# Redesigning a Minibinder for a RelE/StbE-Family Toxin, Swap by Swap

The target is a type II toxin-antitoxin system mRNA interferase toxin of the RelE/StbE family, from Lactobacillaceae.

Target sequence: MYNIKTTKLFDKRFANLGKYFLLSNDEIKEATEAIKYSIVELQQNGVLPDEYDDHVLEDEPWTGFNEYHVLDDLLVIYYRVDKKKNLRFTTITTHRELRKGNLD

Starting binder, 64 residues: NLSPEDQAEQRFLDKFGKKQLALQEGVFSAVEDGEDVEEIFPDNPSIQAKAKAYRKILAEAEAQ

Folding the sequences together gives this model.
Amino acid sequence: MYNIKTTKLFDKRFANLGKYFLLSNDEIKEATEAIKYSIVELQQNGVLPDEYDDHVLEDEPWTGFNEYHVLDDLLVIYYRVDKKKNLRFTTITTHRELRKGNLD
Amino acid sequence: NLSPEDQAEQRFLDKFGKKQLALQEGVFSAVEDGEDVEEIFPDNPSIQAKAKAYRKILAEAEAQ
Repeated sequence: MYNIKTTKLFDKRFANLGKYFLLSNDEIKEATEAIKYSIVELQQNGVLPDEYDDHVLEDEPWTGFNEYHVLDDLLVIYYRVDKKKNLRFTTITTHRELRKGNLD
Repeated sequence: NLSPEDQAEQRFLDKFGKKQLALQEGVFSAVEDGEDVEEIFPDNPSIQAKAKAYRKILAEAEAQ
């Protein structure tokens, strides 16, 4: 079973989804539940249902990180370290923010 | 009362800015936990460079 590790930014965004993202109250509830479920699924089974579209990113600066969808344009970025049994959740973000970060 | 890790993180951000904060915090977390960033991300020179720079800053903070 993997250890769950997060960043300060992940924790802040997860606790304050409505502050960081333009989401309805229903979308906040849906995303919260999806993020909680996805962390447990990755910890226990190492895979997510196909609906999350979990995949490895290929563009700098995120090459090698995993990305999955919890809403149409709300994403979780993470990676797994098998040697240390860590799942490290890096951020919650959007496609627009990811592209913007790639441009510096 | 900042820990060496907190001091090193702030020094890194002061030096390099906060343009990629999510990526930078991932590097801080990984290096502080002793993860081999270069092994984990062999095809990501950007994160490797950040990890190398952060290790140096962290070592300096720990020496104080």

Every structure and every verdict on binding here is computed; no measured affinities stand behind them.

## Glu35 to Ala with Phe41 to Glu

The first variant swaps the binder's Glu35 to Ala and Phe41 to Glu, both in the loop after helix 2. Predicted affinity falls sharply against the starting design, which stays the running best. In that design, Glu35 hydrogen-bonds to the target's Tyr79 and Asn86 and forms a salt bridge with its Arg88, while Phe41 rests against target residues Gly64, Phe65 and Tyr79. For the variant, the model settles on no reliable placement, so there are no new contacts to read. A likely contributor is the charge that Glu41 brings to a spot where an aromatic ring sat against other rings.

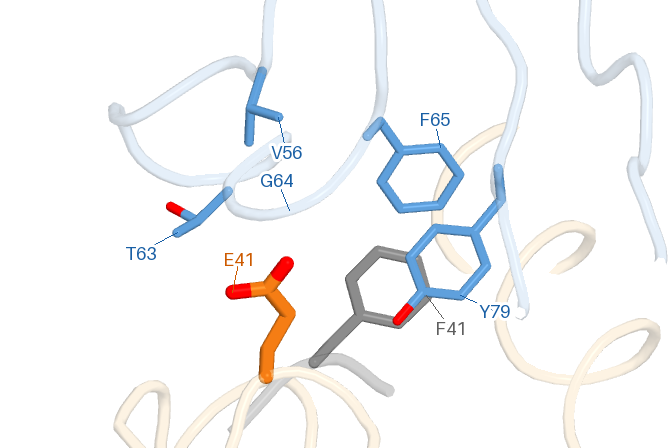
Close-up of the binder's Phe41 to Glu swap, old side chain gray and new one orange, with target residues Val56, Thr63, Gly64, Phe65 and Tyr79 in blue. Throughout, dashed lines are the polar contacts of just the one model drawn; some don't hold up in repeat predictions, and the text doesn't count them.

## Glu9 to Gln with Ile47 to Arg

Next, Glu9 in the binder's helix 1 becomes Gln, and Ile47 in helix 3 becomes Arg. The predicted effect is strongly negative, and the running best is still the starting design. There, Glu9 makes a salt bridge with the target's Lys8, and Ile47 lies against the target's Phe65. Again the model offers no dependable pose for the pair. Arg47 probably suits this place poorly, since it sets a charge beside nonpolar Phe65, but Gln9 also gives up a charge, and the two effects cannot be separated.

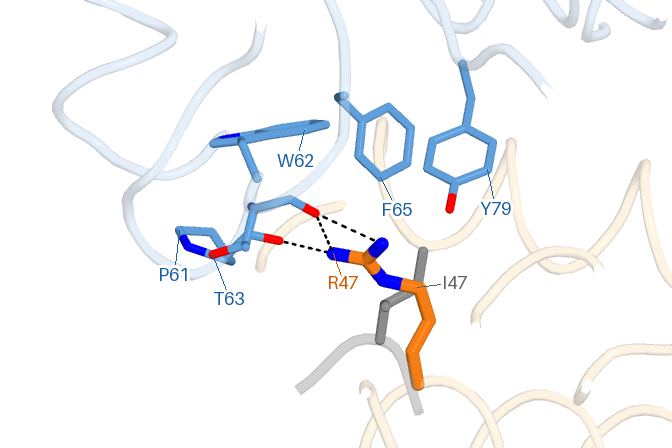
Close-up of the binder's Ile47 to Arg swap, with target residues Pro61, Trp62, Thr63, Phe65 and Tyr79.

## Ser29 to Glu, Glu35 to Ala, Ile40 to Val and Phe41 to Asn

Four swaps now go into the starting design: Ser29 to Glu in helix 2, then Glu35 to Ala, Ile40 to Val and Phe41 to Asn in the loop. Predicted affinity drops a long way, and nothing is carried forward. Before the change, Ser29 touches the target's Arg88, Ile40 sits against its Tyr79 and Val81, and Glu35 and Phe41 hold the contacts already described. Afterward, the binder's placement is uncertain. Asn41 is polar where Phe41 offered a nonpolar ring, which may be part of the cost; the other three swaps share the blame in unknown proportion.

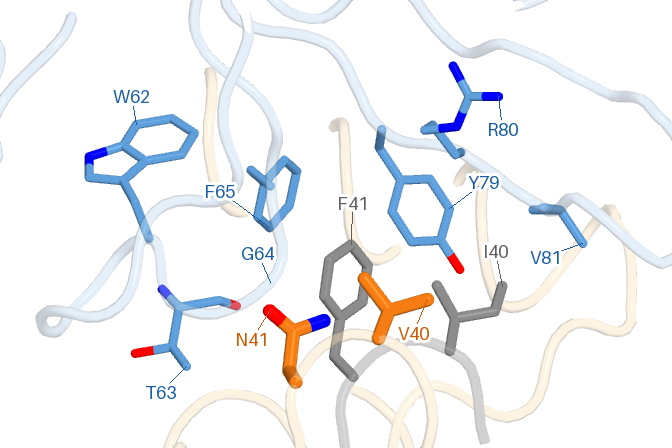
Close-up of the binder's Phe41 to Asn and Ile40 to Val swaps, with target residues Trp62, Thr63, Gly64, Phe65, Tyr79, Arg80 and Val81.

## Glu35 to Trp with Asn44 to Trp

Here two loop residues of the binder, Glu35 and Asn44, both become Trp. The predicted effect is negative, and large. The starting design remains the running best. Its Asn44 side chain hydrogen-bonds to the target's backbone at Pro61 and Thr63 and also rests on Thr63, while Glu35 engages Tyr79, Asn86 and Arg88. The variant has no trustworthy pose to compare. Trp is far bulkier than Asn and lacks its amide, so it seems a poor stand-in at position 44, though the swap at 35 comes along with it.

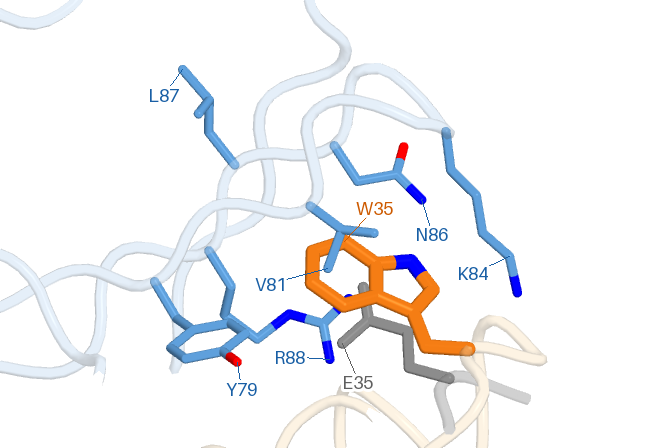
Close-up of the binder's Glu35 to Trp swap, with target residues Tyr79, Val81, Lys84, Asn86, Leu87 and Arg88.

## Leu23 to Tyr, Ser29 to Glu, Glu35 to Tyr and Phe41 to Ser

This variant changes Leu23 to Tyr and Ser29 to Glu in helix 2, and Glu35 to Tyr and Phe41 to Ser in the loop. Predicted affinity falls steeply once more, and the starting design holds its place. In it, Leu23 fits against the target's Pro61, Trp62 and Phe65, a nonpolar patch. The model cannot place the new version with confidence. Ser41 is small and polar, so it plausibly gives up the nonpolar cover that Phe41 provides, but four swaps at once leave every individual effect open.

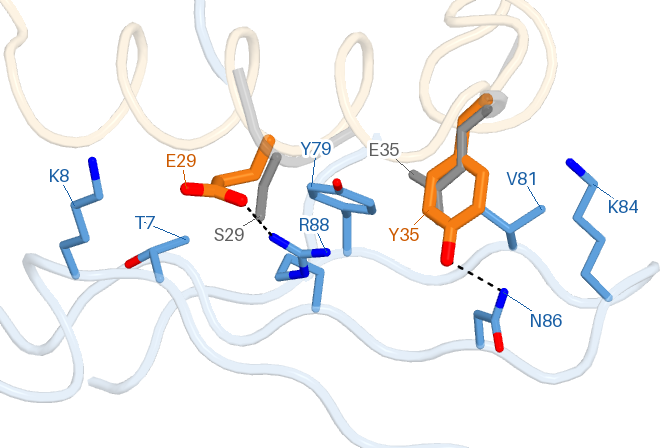
Close-up of the binder's Glu35 to Tyr and Ser29 to Glu swaps, with target residues Thr7, Lys8, Tyr79, Val81, Lys84, Asn86 and Arg88.

## Lys19 to Met, Gln20 to Glu, Glu39 to Lys and Asn44 to Ser

All four of these swaps fall in the binder's loops: Lys19 to Met, Gln20 to Glu, Glu39 to Lys, Asn44 to Ser. Predicted affinity falls plainly, though less than in the variants so far, and the running best is unchanged. This time there is a pose to read. Met19 finds the target's Trp62, Glu97 and Leu98, yet Glu20 loses the hydrogen bond that Gln20 makes to the target's backbone at Gly101. Ser44 keeps Thr63 but not the backbone hydrogen bonds, and the helix 1 salt bridges to the target's Lys8 disappear. Lys39 now sits near the target's Lys83, and that meeting of like charges probably hurts.

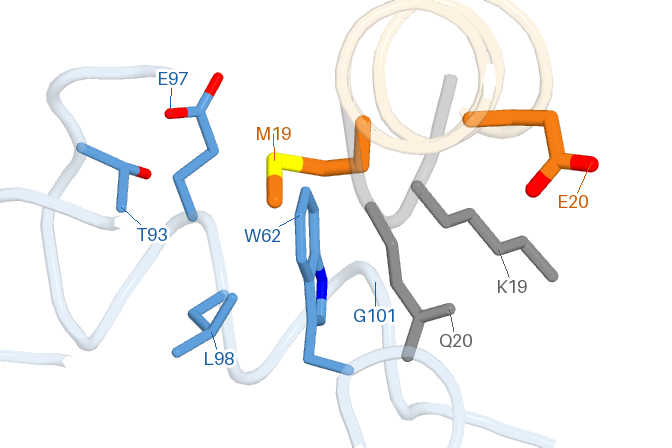
Close-up of the binder's Lys19 to Met and Gln20 to Glu swaps, the old binder laid onto the new pose, with target residues Trp62, Thr93, Glu97, Leu98 and Gly101.

## Glu25 to Tyr

A single swap follows: Glu25, in the binder's helix 2, becomes Tyr. Predicted affinity rises clearly, and this variant becomes the running best. Glu25 rests against the target's Leu9; Tyr25 covers Leu9 and reaches Lys8 as well. Because nothing else changes, the gain belongs to this swap. The likely reason is that a larger, aromatic side chain suits nonpolar Leu9 better than a charged one does.

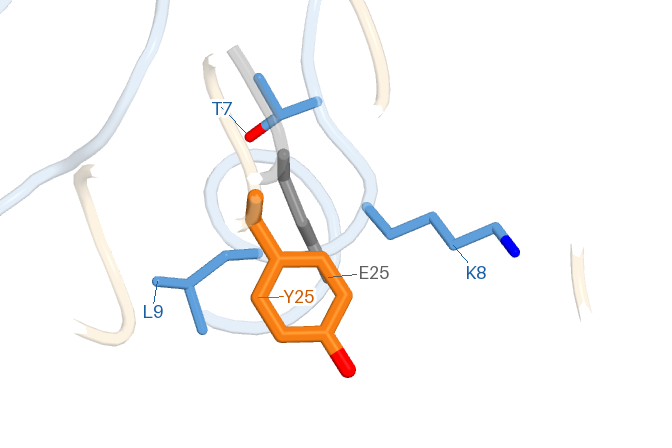
Close-up of the binder's Glu25 to Tyr swap, with target residues Thr7, Lys8 and Leu9.

## Gln20 to Met with Tyr25 to Met

Starting now from the Tyr25 design, Gln20 and Tyr25 both become Met. The predicted effect is negative, a plain step down, so Tyr25 stays. On paper the contacts look healthy. Met20 sits against the target's Pro61, Trp62 and Gly101, where Gln20 has only light contact, and Met25 still meets Lys8 and Leu9. The one listed loss is the binder's Pro45 against the target's Glu60. These contacts don't really account for the fall, and the two Met swaps can't be told apart.

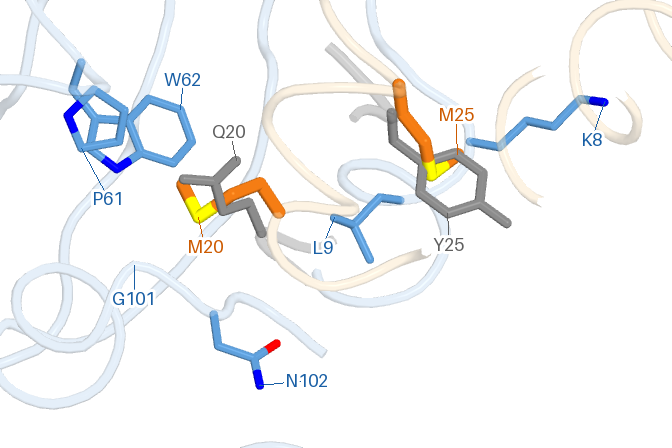
Close-up of the binder's Gln20 to Met and Tyr25 to Met swaps, with target residues Lys8, Leu9, Pro61, Trp62, Gly101 and Asn102.

## Gly26 to Ala with Glu35 to Phe

Here Gly26 in helix 2 becomes Ala, and Glu35 in the loop becomes Phe. Predicted affinity rises clearly, and both swaps are carried forward with Tyr25. Ala26 gains a contact with the target's Phe65. Phe35 gives up the salt bridge to Arg88 and the hydrogen bond to Tyr79, and lies instead against the target's Val81, Lys84, Asn86 and Arg88. Nearby, the binder's Ser29 now hydrogen-bonds to Arg88. An aromatic ring can cover Val81 and the long side chains around it, which may outweigh the lost charge pair. Still, the two swaps arrive together, and neither can claim the gain alone.

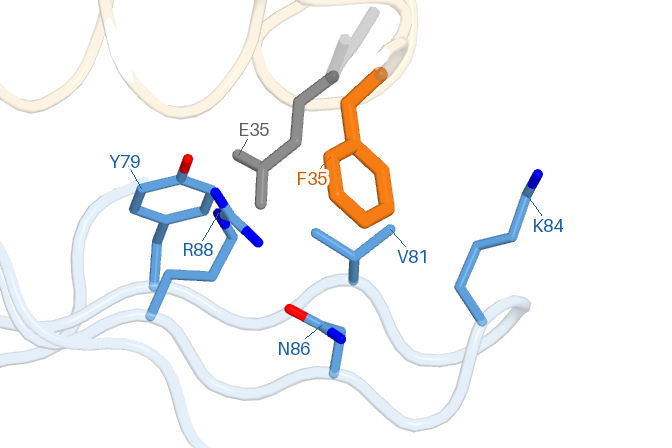
Close-up of the binder's Glu35 to Phe swap, with target residues Tyr79, Val81, Lys84, Asn86 and Arg88.

## Gln20 to Asn

One swap again: loop residue Gln20 of the binder becomes Asn. Predicted affinity is essentially unchanged, so the running best keeps Gln20. Both side chains have only light contact with the target, around Pro61 and Gly101. A few neighboring contacts thin out, including those of the binder's Tyr25 with Thr7 and Leu9, without a visible penalty. That fits the chemistry, since Asn carries the same amide as Gln on a shorter side chain.

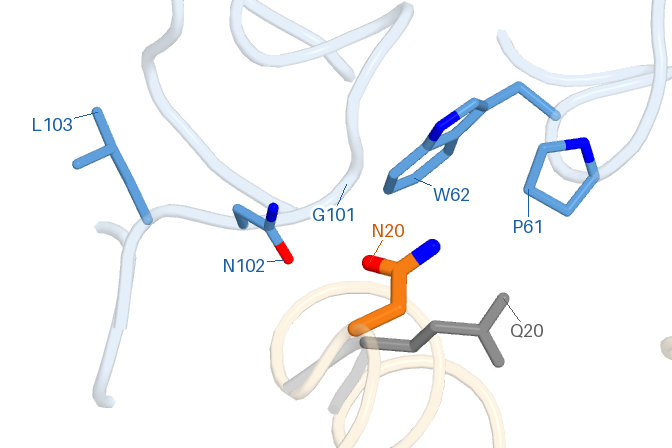
Close-up of the binder's Gln20 to Asn swap, with target residues Pro61, Trp62, Gly101, Asn102 and Leu103.

## Ser29 to Trp, Asp33 to Phe, Glu39 to Pro and Phe41 to Leu

This variant takes Ser29 to Trp and Asp33 to Phe in helix 2, plus Glu39 to Pro and Phe41 to Leu in the loop. The predicted effect is strongly negative, and the running best stands. In that design, Asp33 forms salt bridges with the target's Lys5 and Arg88, Glu39 pairs with Lys83, and Ser29 hydrogen-bonds to Arg88. The model finds no convincing pose for the new version. Losing the negative charge of Asp33 between two positive target residues is a plausible cause, though not one this bundle can isolate.

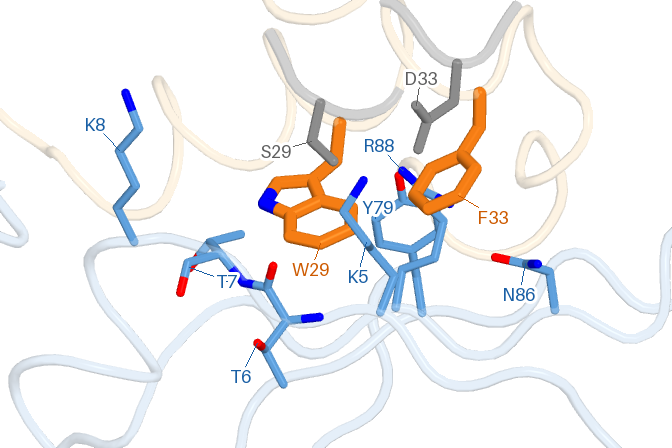
Close-up of the binder's Ser29 to Trp and Asp33 to Phe swaps, the variant laid onto the earlier design's pose, with target residues Lys5, Thr6, Thr7, Lys8, Tyr79, Asn86 and Arg88.

## Ala26 to Phe

Ala26, in the binder's helix 2, becomes Phe, alone. Predicted affinity falls sharply, and Ala26 stays. The contact list gives little warning: Phe26 still meets the target's Phe65 and adds Tyr79, while the hydrogen bond from Ser29's backbone to Arg88 drops out. More contact is clearly not the same as a better prediction. Perhaps the space here is simply too small for a ring that size.

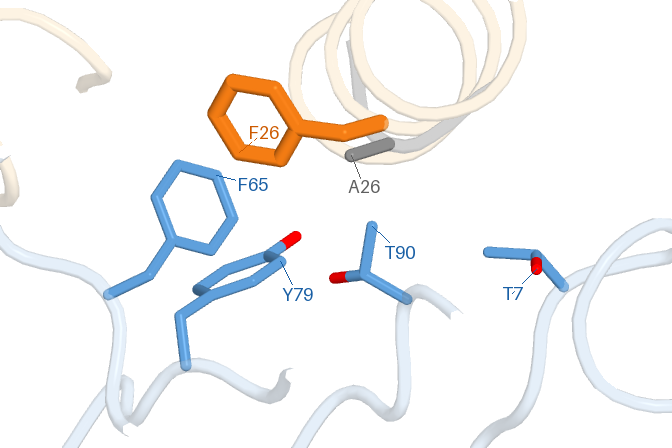
Close-up of the binder's Ala26 to Phe swap, with target residues Thr7, Phe65, Tyr79 and Thr90.

## Phe35 to Tyr, Glu39 to Lys, Asp43 to Glu and Pro45 to Leu

Three loop swaps, Phe35 to Tyr, Glu39 to Lys and Asp43 to Glu, join Pro45 to Leu at helix 3. Predicted affinity falls a long way, and the running best is untouched. There, Glu39 has its salt bridge with the target's Lys83, Phe35 covers the Val81 to Arg88 region, and Asp43 and Pro45 make only slight contact. No dependable pose emerges for the variant. Lys39 would face Lys83 with a like charge, a probable part of the problem, but Tyr35 and the others go untested on their own.

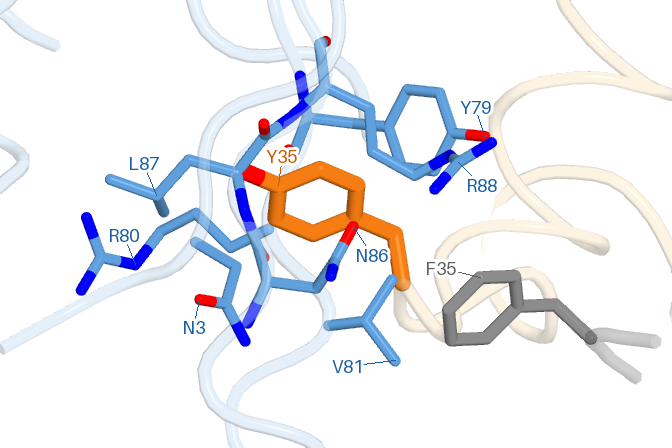
Close-up of the binder's Phe35 to Tyr swap, the variant laid onto the earlier design's pose, with target residues Asn3, Tyr79, Arg80, Val81, Asn86, Leu87 and Arg88.

## Leu23 to Tyr

Now Leu23, in the binder's helix 2, becomes Tyr by itself. The predicted effect is plainly negative, and Leu23 remains. Tyr23 keeps all three of Leu23's neighbors on the target, Pro61, Trp62 and Phe65, and even adds a hydrogen bond to the backbone of Pro61. Ala22, next door on the binder, loses its contact with Trp62, and Ser29 its backbone hydrogen bond to Arg88. Those losses may matter, but the contacts alone don't settle why the prediction drops.

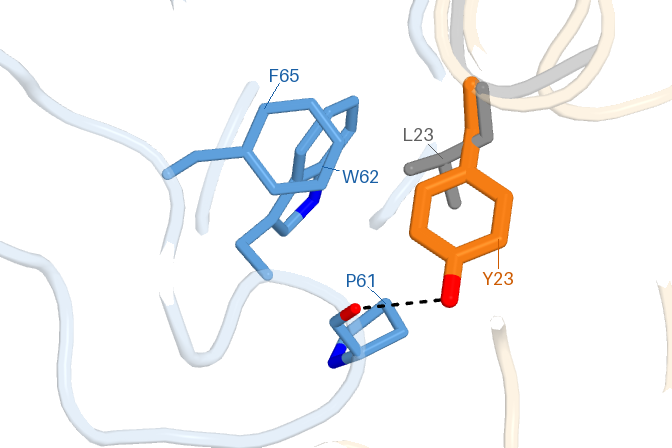
Close-up of the binder's Leu23 to Tyr swap, with target residues Pro61, Trp62 and Phe65.

## Gln20 to Asn, Ser46 to Thr, Ile47 to Val and Glu62 to Lys

Gln20 to Asn returns, this time with three helix 3 swaps: Ser46 to Thr, Ile47 to Val and Glu62 to Lys. Predicted affinity rises clearly, and all four swaps enter the running best. Asn20 now hydrogen-bonds to the target's backbone at Gly101. Thr46 hydrogen-bonds to the target's Glu60 and rests on Pro61, where Ser46 had only slight contact. Val47 touches Phe65 more lightly than Ile47 did, and residue 62 has no steady contact either way. Since Asn20 alone changes nothing, the gain seems to need the other swaps. Thr46, with both a hydroxyl and a methyl, is a reasonable candidate, not a proven one.

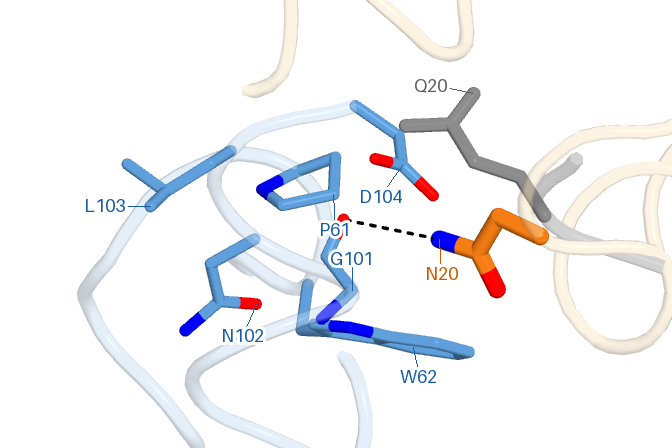
Close-up of the binder's Gln20 to Asn swap, with target residues Pro61, Trp62, Gly101, Asn102, Leu103 and Asp104.

## Lys19 to Tyr, Ala30 to Pro, Glu39 to Met and Asp43 to Asn

On that new background, loop residues Lys19, Glu39 and Asp43 become Tyr, Met and Asn, and Ala30 in helix 2 becomes Pro. Predicted affinity falls sharply, and none of the four is kept. Tyr19 has only a slight hold on the target's Lys100 and Asp104, where Lys19 sits firmly against Asp104. Met39 loses Lys83 altogether. Pro30 may do the most harm, because proline tends to disrupt a helix, but the bundle doesn't prove it.

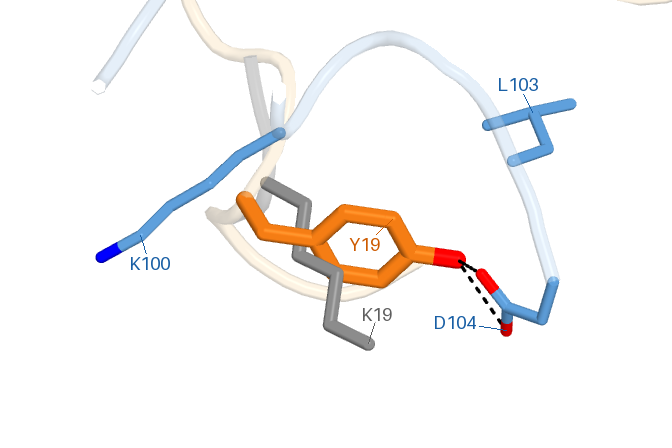
Close-up of the binder's Lys19 to Tyr swap, the old binder laid onto the new pose, with target residues Lys100, Leu103 and Asp104.

## Ala22 to Gln with Asp43 to Ser

Ala22 in helix 2 becomes Gln, and Asp43 in the loop becomes Ser. Predicted affinity falls, plainly but not drastically, and the running best stays put. Gln22 makes many more contacts than Ala22: it reaches the target's Leu9, Trp62 and Thr91, with hydrogen bonds to Arg13, Thr91 and Thr93. Ser43 keeps the same faint contact with Glu60 and Thr63 as Asp43. Nothing in these contacts explains the drop, and the two swaps aren't separated.

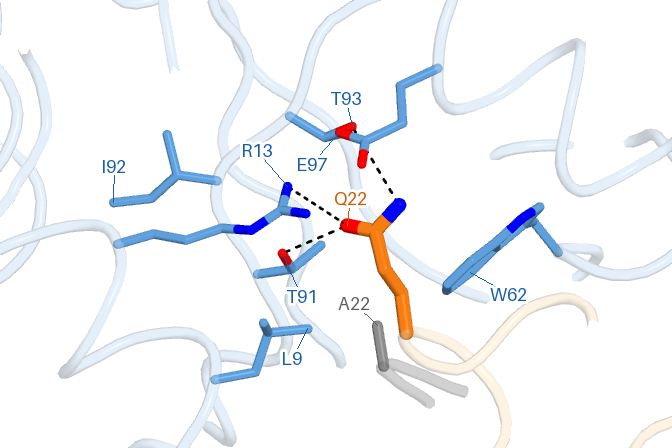
Close-up of the binder's Ala22 to Gln swap, with target residues Leu9, Arg13, Trp62, Thr91, Ile92, Thr93 and Glu97.

## Phe35 to Leu, Phe41 to Thr, Asp43 to Leu and Asn44 to Pro

The last variant changes four loop residues of the binder: Phe35 to Leu, Phe41 to Thr, Asp43 to Leu and Asn44 to Pro. The predicted effect is strongly negative. Leu35 keeps the target's Lys84 and Arg88 but loses Val81 and Asn86. Thr41 only skims Gly64 and Tyr79, and Pro44 has no hydrogen bonds to the backbone of Pro61 and Thr63. Elsewhere, Asp33 loses its salt bridge with Lys5, and Glu39 loses Lys83. Small, polar Thr41 is probably a weak substitute for an aromatic ring, though the damage is spread across the loop.

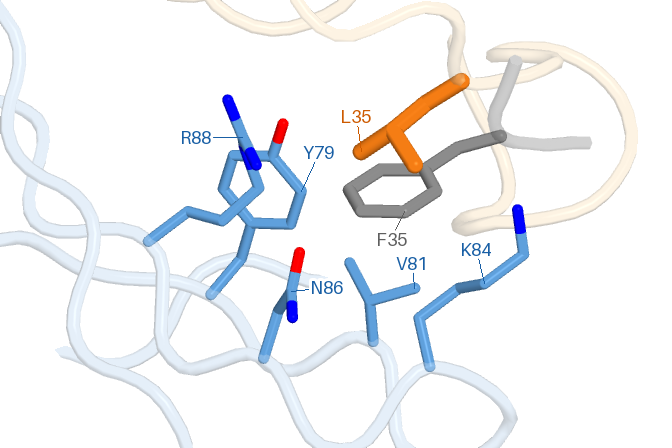
Close-up of the binder's Phe35 to Leu swap, with target residues Tyr79, Val81, Lys84, Asn86 and Arg88.

## The design that stands at the end

The overall best is the variant that brought in Asn20, Thr46, Val47 and Lys62, on top of Tyr25, Ala26 and Phe35. Its predicted affinity is far above the starting design's, and the model is confident of its interface.

Final binder: NLSPEDQAEQRFLDKFGKKNLALQYAVFSAVEDGFDVEEIFPDNPTVQAKAKAYRKILAEAKAQ

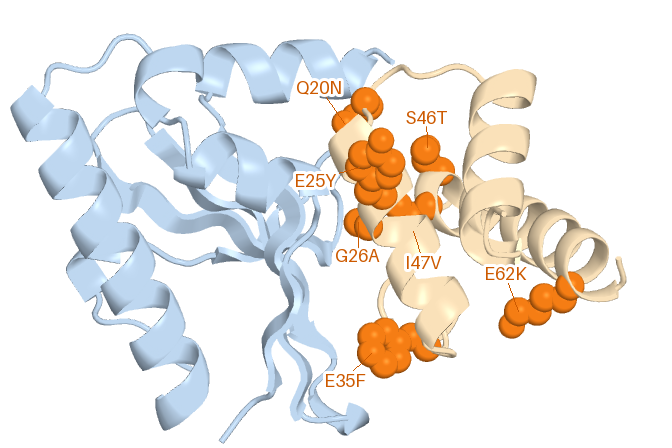
The whole final complex, target pale blue and binder pale orange, with the side chains that differ from the starting design as orange spheres.

## What this target wants from a binder

The predictions favor nonpolar side chains of the right size against the target's Pro61, Trp62 and Phe65. On the binder, Leu23 serves there better than Tyr, and position 26 wants to stay small: Phe there is costly on its own. Phe41 is worth keeping, since every replacement tried, polar, charged or Leu, sits in a bundle that falls sharply. Position 47 tolerates Val in the best design, while Arg appears only in a failing pair.

An aromatic residue at 25, over the target's Leu9, is the clearest single gain. Phe at 35 looks favorable beside Val81 and Arg88, but it was never tested apart from Ala26.

The target's positive residues call for negative partners: Asp33 for Lys5 and Arg88, Glu39 for Lys83. Lys at 39 is best avoided, though the evidence comes only from bundles. Asn44 appears valuable for its hydrogen bonds to the target's backbone, and position 20 accepts either amide, Gln or Asn. Thr46 is promising beside Glu60 and Pro61, with its share of the gain unresolved.

Finally, be wary of counting contacts. Phe26 and Tyr23 both keep or add them, and both lower the predicted affinity.